Researcher: The target is fatty acid binding protein 9: MLDPFLGTWKLVSSENFDNYLKELGMSFAARNVGGLAKPTVTISAKGEMFTIKTNGQNTEISFKLGEEFDETTADNREVKSIITLENGTLVHVQKWQGKETTIKRKIVDGKMMVVCSMNNVVSTRIYEKI

The starting minibinder is: SEEEELMAEMEEAMEMLNQRLRNTIKTEEKPDPEELFRQLREFFRKLHEYIKEKGGSERNYREARRMRKQARRRLIRLLREKAAQ

A model of the two together, with the target as the first chain:
């Protein structure tokens, strides 16, 4: 059930995200010019098609759960993505060039907790619905 | 060299920062000067920390100070030009 995720979310806390971005291979410029604003995220659905739009970075993905899709990330990686719902957690796996990162989203106490991991680097970001 | 590599990173960041500031001022009907100057100060604070983390030279620090002055002058010019439209 994705209904708890639907809506527009504002970032209210971020931990270790710079190190996660470094692990992804992002340059100082990419990490610090693009990250000056606190983005909002809009998650919506139309039938089986879901959309996650990150406002402020002008990125948008549309997908069906369980179906692999091509994604060009905000940091210009060309990845193969798959998003599944596992025990109430929205799990997004990106794979490229033999590398992998996982972005997990779940609702905890009415807030959206987003955990990004790559190798041994983990970032936790908290969003509140607006 | 490590100094030259860091200098290239700094130049890339400045190019991206200048482009972002131009785009923001161009697209916003009423840009907020205080917020833009705050963002500029925060960017250069982070740049200073990055130079320190990378073991940067006196030349790297001197160039960062020069870049800050240039970016501030450019922002002032862009805001003045926007207000004249």
């Amino acid at each position: 059930m994705l209904d708890p995720f639907l809506g527009t979310w504002k970032l209210v806390s971020s931990e270790n995200f710079d190190n996660y971005l470094k692990e992804l291979g992002m340059s100082f410029a990419a990490r610090n010019v693009g990250g000056l604003a606190k983005p909002t995220v809009t998650i919506s659905a139309k039938g089986e098609m879901f959309t996650i739009k990150t406002n402020g970075q002008n990125t948008e993905i549309s997908f069906k759960l369980g179906e692999e899709f091509d994604e060009t990330t905000a940091d210009n990686r060309e990845v193969k993505s798959i998003i599944t719902l596992e025990n109430g957690t929205l799990v997004h796996v990106q794979k490229w060039q033999g590398k992998e990162t996982t972005i997990k989203r779940k609702i905890v106490d009415g807030k959206m907790m987003v955990v990004c991991s790559m190798n041994n680097v983990v970032s936790t970001r908290i969003y509140e619905k607006i | 060299s490590e100094e030259e590599e860091l200098m290239a990173e700094m130049e890339e960041a400045m190019e991206m920062l200048n482009q972002r500031l131009r785009n923001t001022i161009k697209t916003e009907e009423k840009p907020d000067p205080e917020e833009l100057f705050r963002q500029l100060r925060e960017f250069f604070r982070k740049l200073h920390e990055y130079i320190k983390e990378k073991g940067g030279s006196e030349r790297n620090y001197r160039e960062a100070r020069r870049m800050r002055k240039q970016a501030r002058r450019r922002l002032i010019r862009l805001l003045r030009e926007k207000a004249a439209q």

Modeller: Every structure and binding outcome here is a computed prediction, not a measurement.

Researcher: The first step is p.Arg20Phe, in binder helix 1. The arginine lies against target Val33 and Leu36 and hydrogen-bonds to the Val33 backbone. Is the replacement predicted to be beneficial, detrimental or neutral?

Modeller: Beneficial, and it is kept. Phenylalanine rests on target Leu36 and Ala37. A ring probably suits this nonpolar patch well enough to outweigh the lost hydrogen bond.

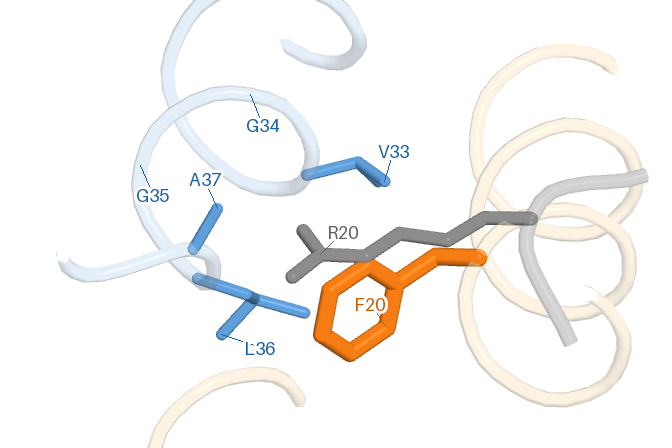
Binder p.Arg20Phe near target Val33, Leu36 and Ala37, with the old side chain gray, the new one orange and target residues blue. Each close-up shows one of several predicted models, with close polar atoms joined by dashes; the description keeps to bonds found in a majority of the models.

Researcher: Next come p.Met16Glu, p.Phe43Tyr and p.Tyr50Ile. The methionine touches target Ala29 and Val33; from helix 2, the phenylalanine meets target Phe28, Asn32 and Val33, and the tyrosine Phe28. Is predicted binding up, down or flat?

Modeller: Sharply down, so none is kept. No reliable pose emerges. Burying a charge at binder position 16 may be costly, but the three effects cannot be separated.

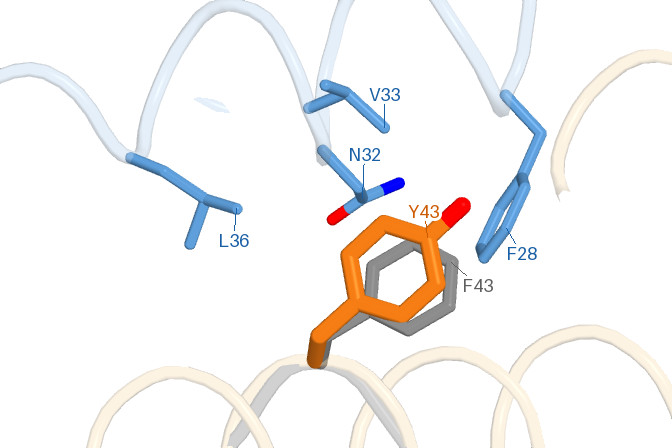
Binder p.Phe43Tyr laid onto the earlier pose, near target Phe28, Asn32 and Val33.

Researcher: Binder Glu12 touches target Ala29, Lys46 grazes target Phe28 and Asn32, and Leu47 meets target Phe28. What is the expected effect of p.Glu12Met, p.Lys46Leu and p.Leu47Val?

Modeller: They are expected to diminish binding and are dropped. The new side chains touch target Ala29, Asn32 and Phe28 respectively. Other contacts both appear and vanish, leaving no clear cause.

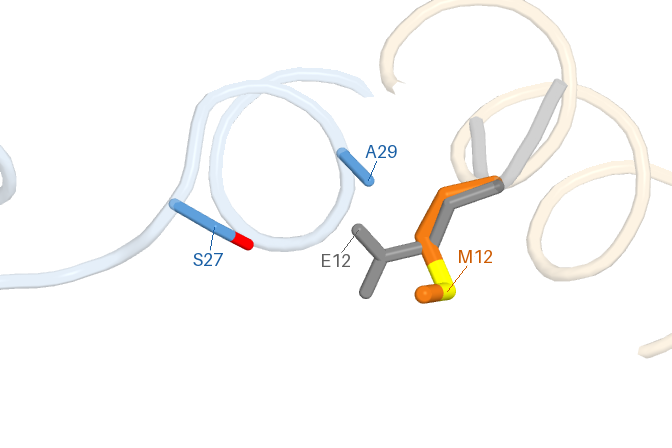
Binder p.Glu12Met beside target Ser27 and Ala29.

Researcher: In what direction would p.Glu12Asn, p.Ala13Met and p.Met16Leu move modelled binding? All three original residues touch target Ala29, with the alanine also on target Phe28 and the methionine on Val33.

Modeller: Downward, so they are discarded. Binder Met13 and Leu16 keep those partners, but Asn12 only skims target Ala29. Binder Phe43 and Leu47 leave target Phe28, and Glu53 loses its salt bridge to target Lys22, suggesting that helix 2 sits less well.

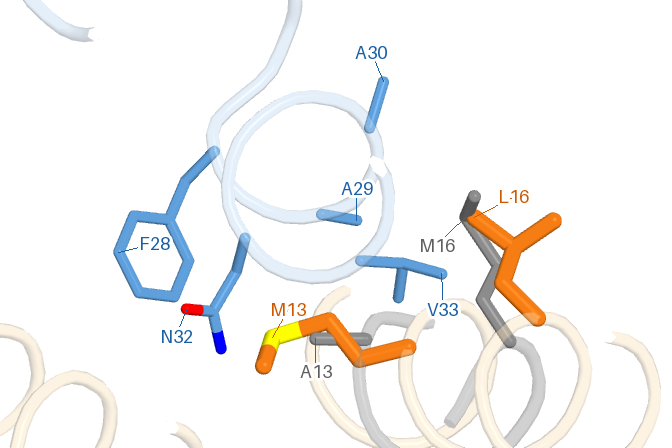
Binder p.Ala13Met and p.Met16Leu near target Phe28, Ala29 and Val33.

Researcher: Binder Leu47 leans on target Phe28. Which label fits p.Leu47Arg: beneficial, detrimental or neutral?

Modeller: Neutral in the prediction, so leucine stays. Arginine also reaches target Phe28, its hydrocarbon stem plausibly standing in for leucine.

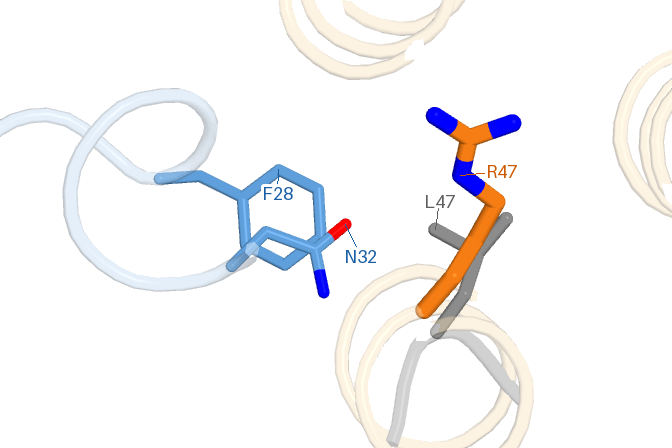
Binder p.Leu47Arg beside target Phe28 and Asn32.

Researcher: Now take p.Phe20Tyr, p.Leu40His and p.Lys46Asn. The phenylalanine covers target Leu36 and Ala37, the leucine has no stable target partner, and the lysine brushes target Phe28 and Asn32. Up, down or flat?

Modeller: Predicted binding goes up, making this the best design so far. Binder Tyr20 covers target Val33 and Leu36, Asn46 hydrogen-bonds to target Asn32, and His40 makes no lasting contact. Binder Arg38 and Glu42 also engage target Leu36. The pairing of two amides may help, though no replacement is isolated.

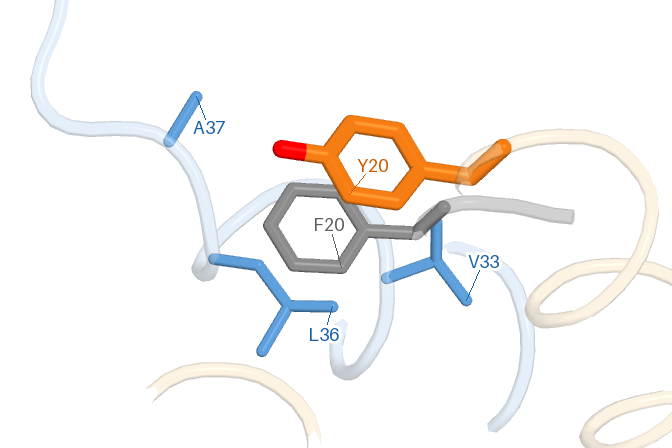
Binder p.Phe20Tyr near target Val33, Leu36 and Ala37.

Researcher: Which way would p.Tyr20Val, p.Arg38Tyr and p.Glu42Phe move predicted binding? The tyrosine sits on target Val33 and Leu36. The arginine hydrogen-bonds to the Leu36 backbone near the like-charged target Lys38, while the glutamate touches Leu36 and forms a salt bridge with that lysine.

Modeller: Steeply downward, and all are dropped. Binder Val20 reaches only target Val33, and neither new ring holds a target contact. Reduced coverage of target Leu36 and the lost charge pair probably both matter.

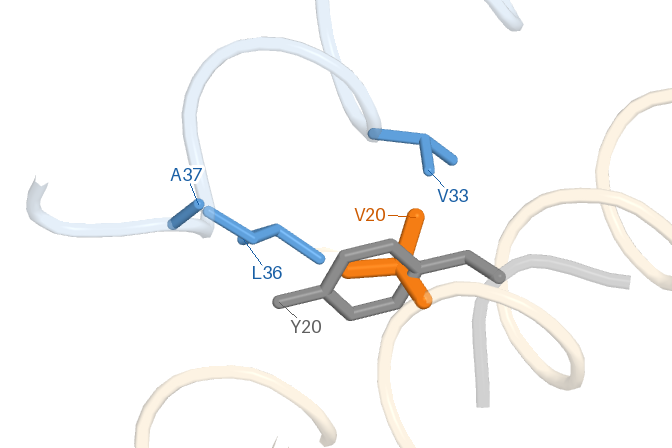
Binder p.Tyr20Val near target Val33, Leu36 and Ala37.

Researcher: Binder Tyr50 rests against target Phe28. What is expected from p.Tyr50His?

Modeller: Essentially no effect on predicted binding, so tyrosine stays. Histidine keeps the contact, suggesting that a smaller ring suffices.

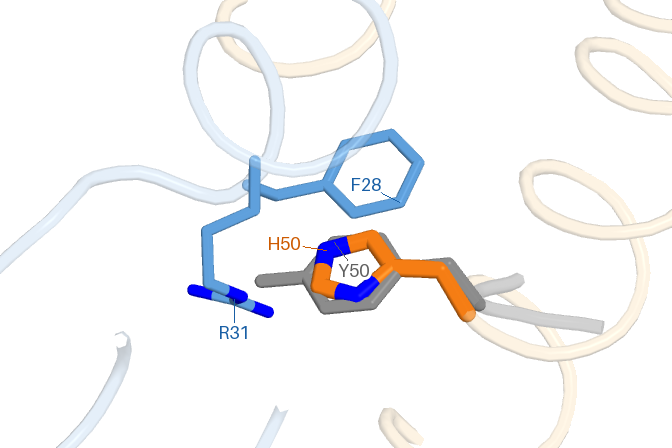
Binder p.Tyr50His beside target Phe28 and Arg31.

Researcher: Choose a label for p.Met16Trp, p.Glu42Asn and p.Asn46Tyr. The methionine spans target Ala29, Ala30 and Val33, the glutamate engages target Leu36 and Lys38, and the asparagine hydrogen-bonds to target Asn32.

Modeller: Strongly detrimental by prediction, and not kept. Binder Trp16 retains its partners, but Asn42 disengages and Tyr46 touches target Asn32 without the hydrogen bond. Lost polar contacts and the bulk of tryptophan could each contribute.

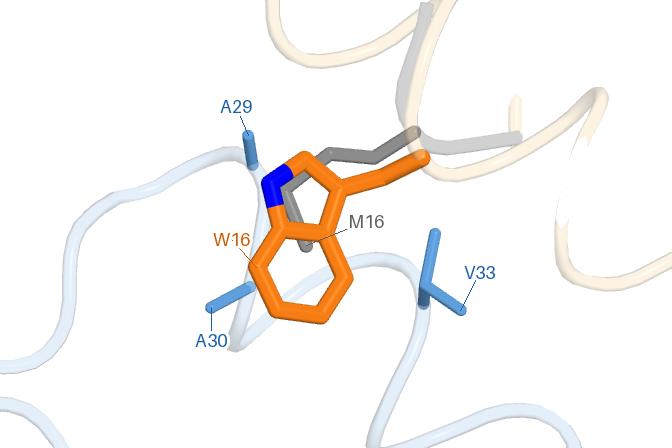
Binder p.Met16Trp near target Ala29, Ala30 and Val33.

Researcher: Binder Leu17 just grazes target Val33 and Leu36. With p.Leu17Phe, is computed binding up, down or flat?

Modeller: Flat, so leucine remains. The ring settles on target Leu36 while binder Met16 loses target Val33, perhaps an even trade.

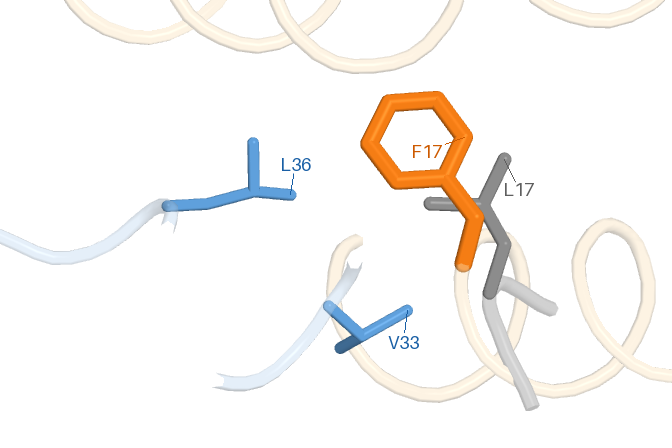
Binder p.Leu17Phe beside target Val33 and Leu36.

Researcher: What should I expect from p.Arg38Met, p.Glu42Asn and p.Tyr50Leu? The arginine bonds to the target Leu36 backbone, the glutamate meets target Leu36 and Lys38, and the tyrosine touches target Phe28.

Modeller: They are expected to diminish binding greatly and are set aside. Binder Leu50 still meets target Phe28, but Met38 and Asn42 have no stable partners. Losing their hold around target Leu36 is a plausible cause.

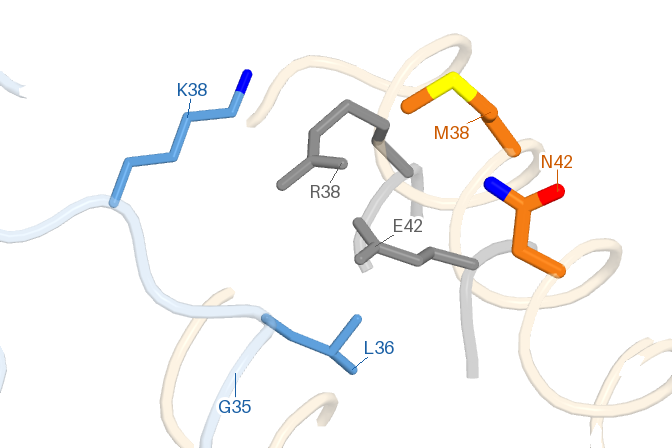
Binder p.Glu42Asn and p.Arg38Met near target Gly35, Leu36 and Lys38.

Researcher: Binder Ala13 touches target Phe28 and Ala29, and Tyr50 touches target Phe28. Binder Phe43 contacts target Asn32, Val33 and Leu36, with a backbone hydrogen bond to Asn32. Where would p.Ala13Asn, p.Phe43Val and p.Tyr50His move predicted binding?

Modeller: Upward, and all three carry forward. Binder Asn13 keeps both contacts and adds a hydrogen bond to target Asn32. Binder Val43 retains the backbone bond and target Leu36, and His50 stays on target Phe28. Binder Glu12 and Gln39 gain hydrogen bonds to target Ser27 and the Leu36 backbone, respectively. Since the histidine alone is neutral, the gain probably involves position 13, 43 or both.

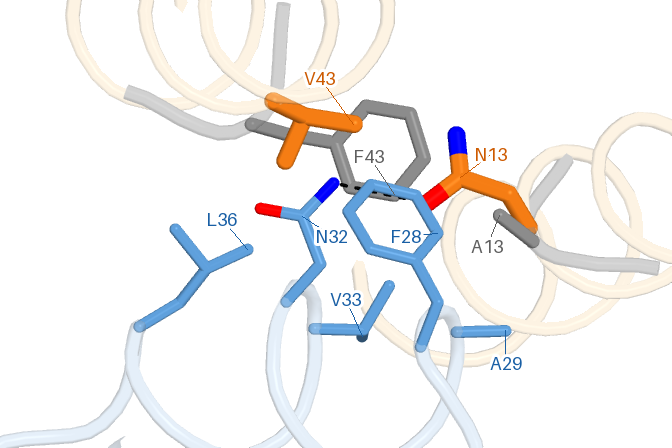
Binder p.Ala13Asn and p.Phe43Val near target Phe28, Ala29, Asn32 and Leu36.

Researcher: Binder Met16 still spans target Ala29, Ala30 and Val33. Is p.Met16Trp alone beneficial, detrimental or neutral?

Modeller: Detrimental in the prediction, so methionine stays. Tryptophan reaches the same residues, but binder Asn13 comes off target Phe28 and Ala29. The rigid ring may crowd a spot that a flexible chain fits.

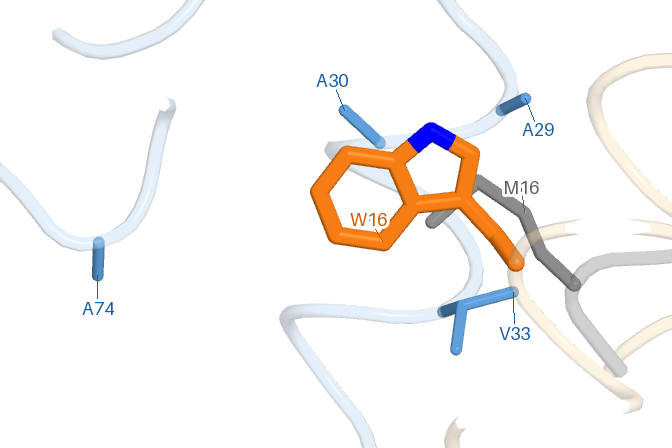
Binder p.Met16Trp near target Ala29, Ala30, Val33 and Ala74.

Researcher: Consider p.Asn13Ala, p.Tyr20Phe and p.Val43His. The asparagine touches target Phe28 and Ala29, the tyrosine target Val33 and Leu36, and the valine target Leu36. The asparagine and the valine backbone both hydrogen-bond to target Asn32. Up, down or flat?

Modeller: Modelled binding is down, so the best design so far stands. Binder Ala13 loses its hydrogen bond, His43 adds one to target Asn32, and Phe20 keeps its partners. The new bond may not offset the lost one, and binder Met16 also slips off target Val33.

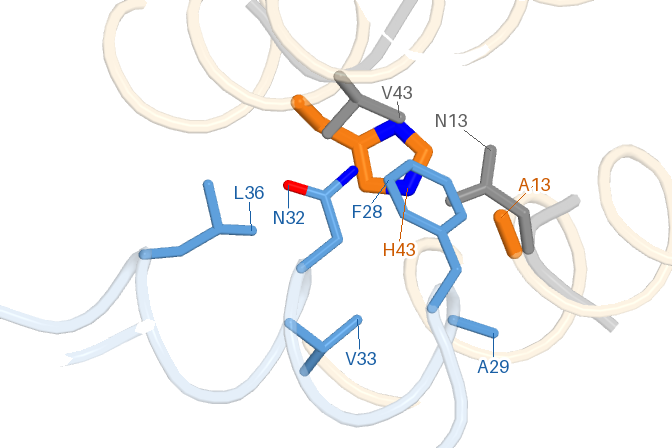
Binder p.Asn13Ala and p.Val43His near target Phe28, Asn32 and Leu36.

Researcher: Binder Glu42 now only brushes target Asn32 and Leu36. What is the expected effect of p.Glu42Thr?

Modeller: It is expected to diminish binding severely, so glutamate stays. The variant has no dependable pose, which such light contacts do not explain. Branched threonine may suit the helix less well.

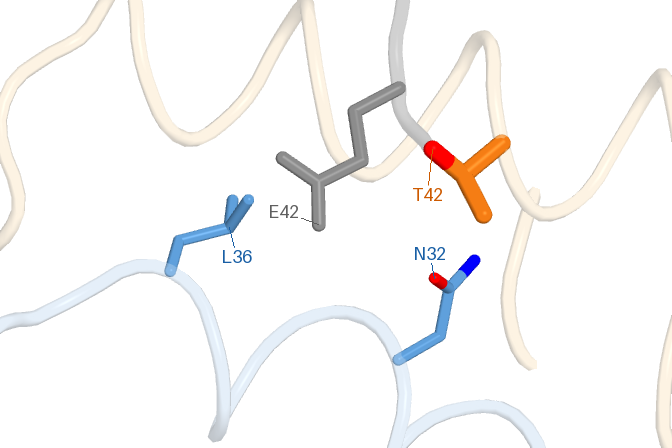
Binder p.Glu42Thr laid onto the earlier pose, beside target Asn32 and Leu36.

Researcher: Which direction is predicted for p.Leu17Val, p.Asn46Arg and p.Leu47Lys? Binder Leu17 skims target Val33 and Leu36, Asn46 touches and hydrogen-bonds to target Asn32, and Leu47 meets target Phe28.

Modeller: Far downward, and none is kept. Binder Val17 grazes target Val33 and Lys47 still meets target Phe28, but Arg46 forms a salt bridge with target Asp18 and the pose shifts. The long arginine may draw the binder away from target Asn32.

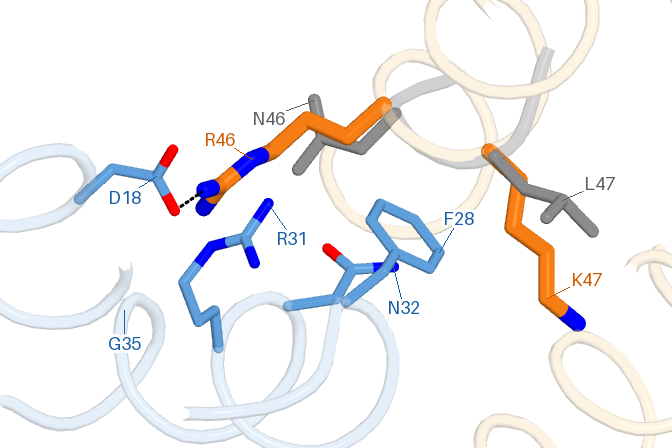
Binder p.Asn46Arg and p.Leu47Lys near target Asp18, Phe28 and Asn32.

Researcher: Which label fits p.Met16Gln, replacing the methionine on target Ala29, Ala30 and Val33?

Modeller: It is predicted to be strongly detrimental and is dropped. No trustworthy pose remains. Glutamine is close to methionine in size, so its polarity is the likely problem on this nonpolar patch.

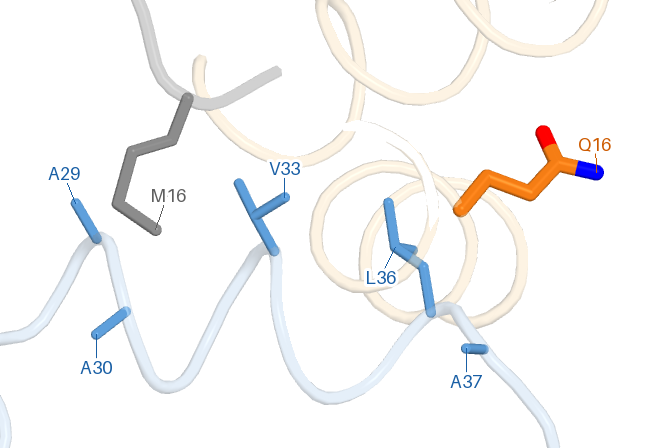
Binder p.Met16Gln laid onto the earlier pose, near target Ala29, Ala30 and Val33.

Researcher: Which design is best overall?

Modeller: The one carrying p.Ala13Asn, p.Arg20Tyr, p.Leu40His, p.Phe43Val, p.Lys46Asn and p.Tyr50His. It has a confidently modelled interface and is predicted to bind far better than the start: SEEEELMAEMEENMEMLNQYLRNTIKTEEKPDPEELFRQHREVFRNLHEHIKEKGGSERNYREARRMRKQARRRLIRLLREKAAQ

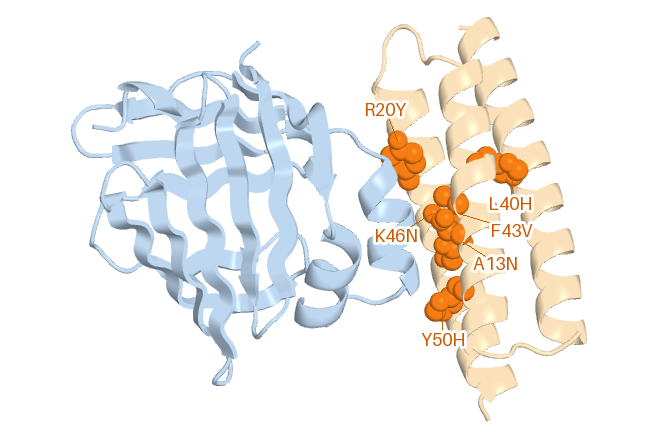
The final complex, with the target pale blue, the binder pale orange and side chains that differ from the start as orange spheres.

Researcher: What does this target want from a binder?

Modeller: The predictions favor nonpolar cover along target Phe28 to Leu36, with hydrogen bonds to Asn32 in the middle. On the binder, that means flexible Met16, an aromatic ring at 20, and short amides at 13 and 46, although both amides arrive alongside other replacements. Binder Gln39 and Val43 hold target Leu36, and Glu12 reaches target Ser27. Binder positions 47 and 50, on target Phe28, are more tolerant, accepting arginine and histidine respectively. The predictions argue against polar or bulky residues at 16 and against replacing binder Glu42. Less certainly, since the evidence comes from combined replacements, they disfavor a small residue at 20 or a large one at 46.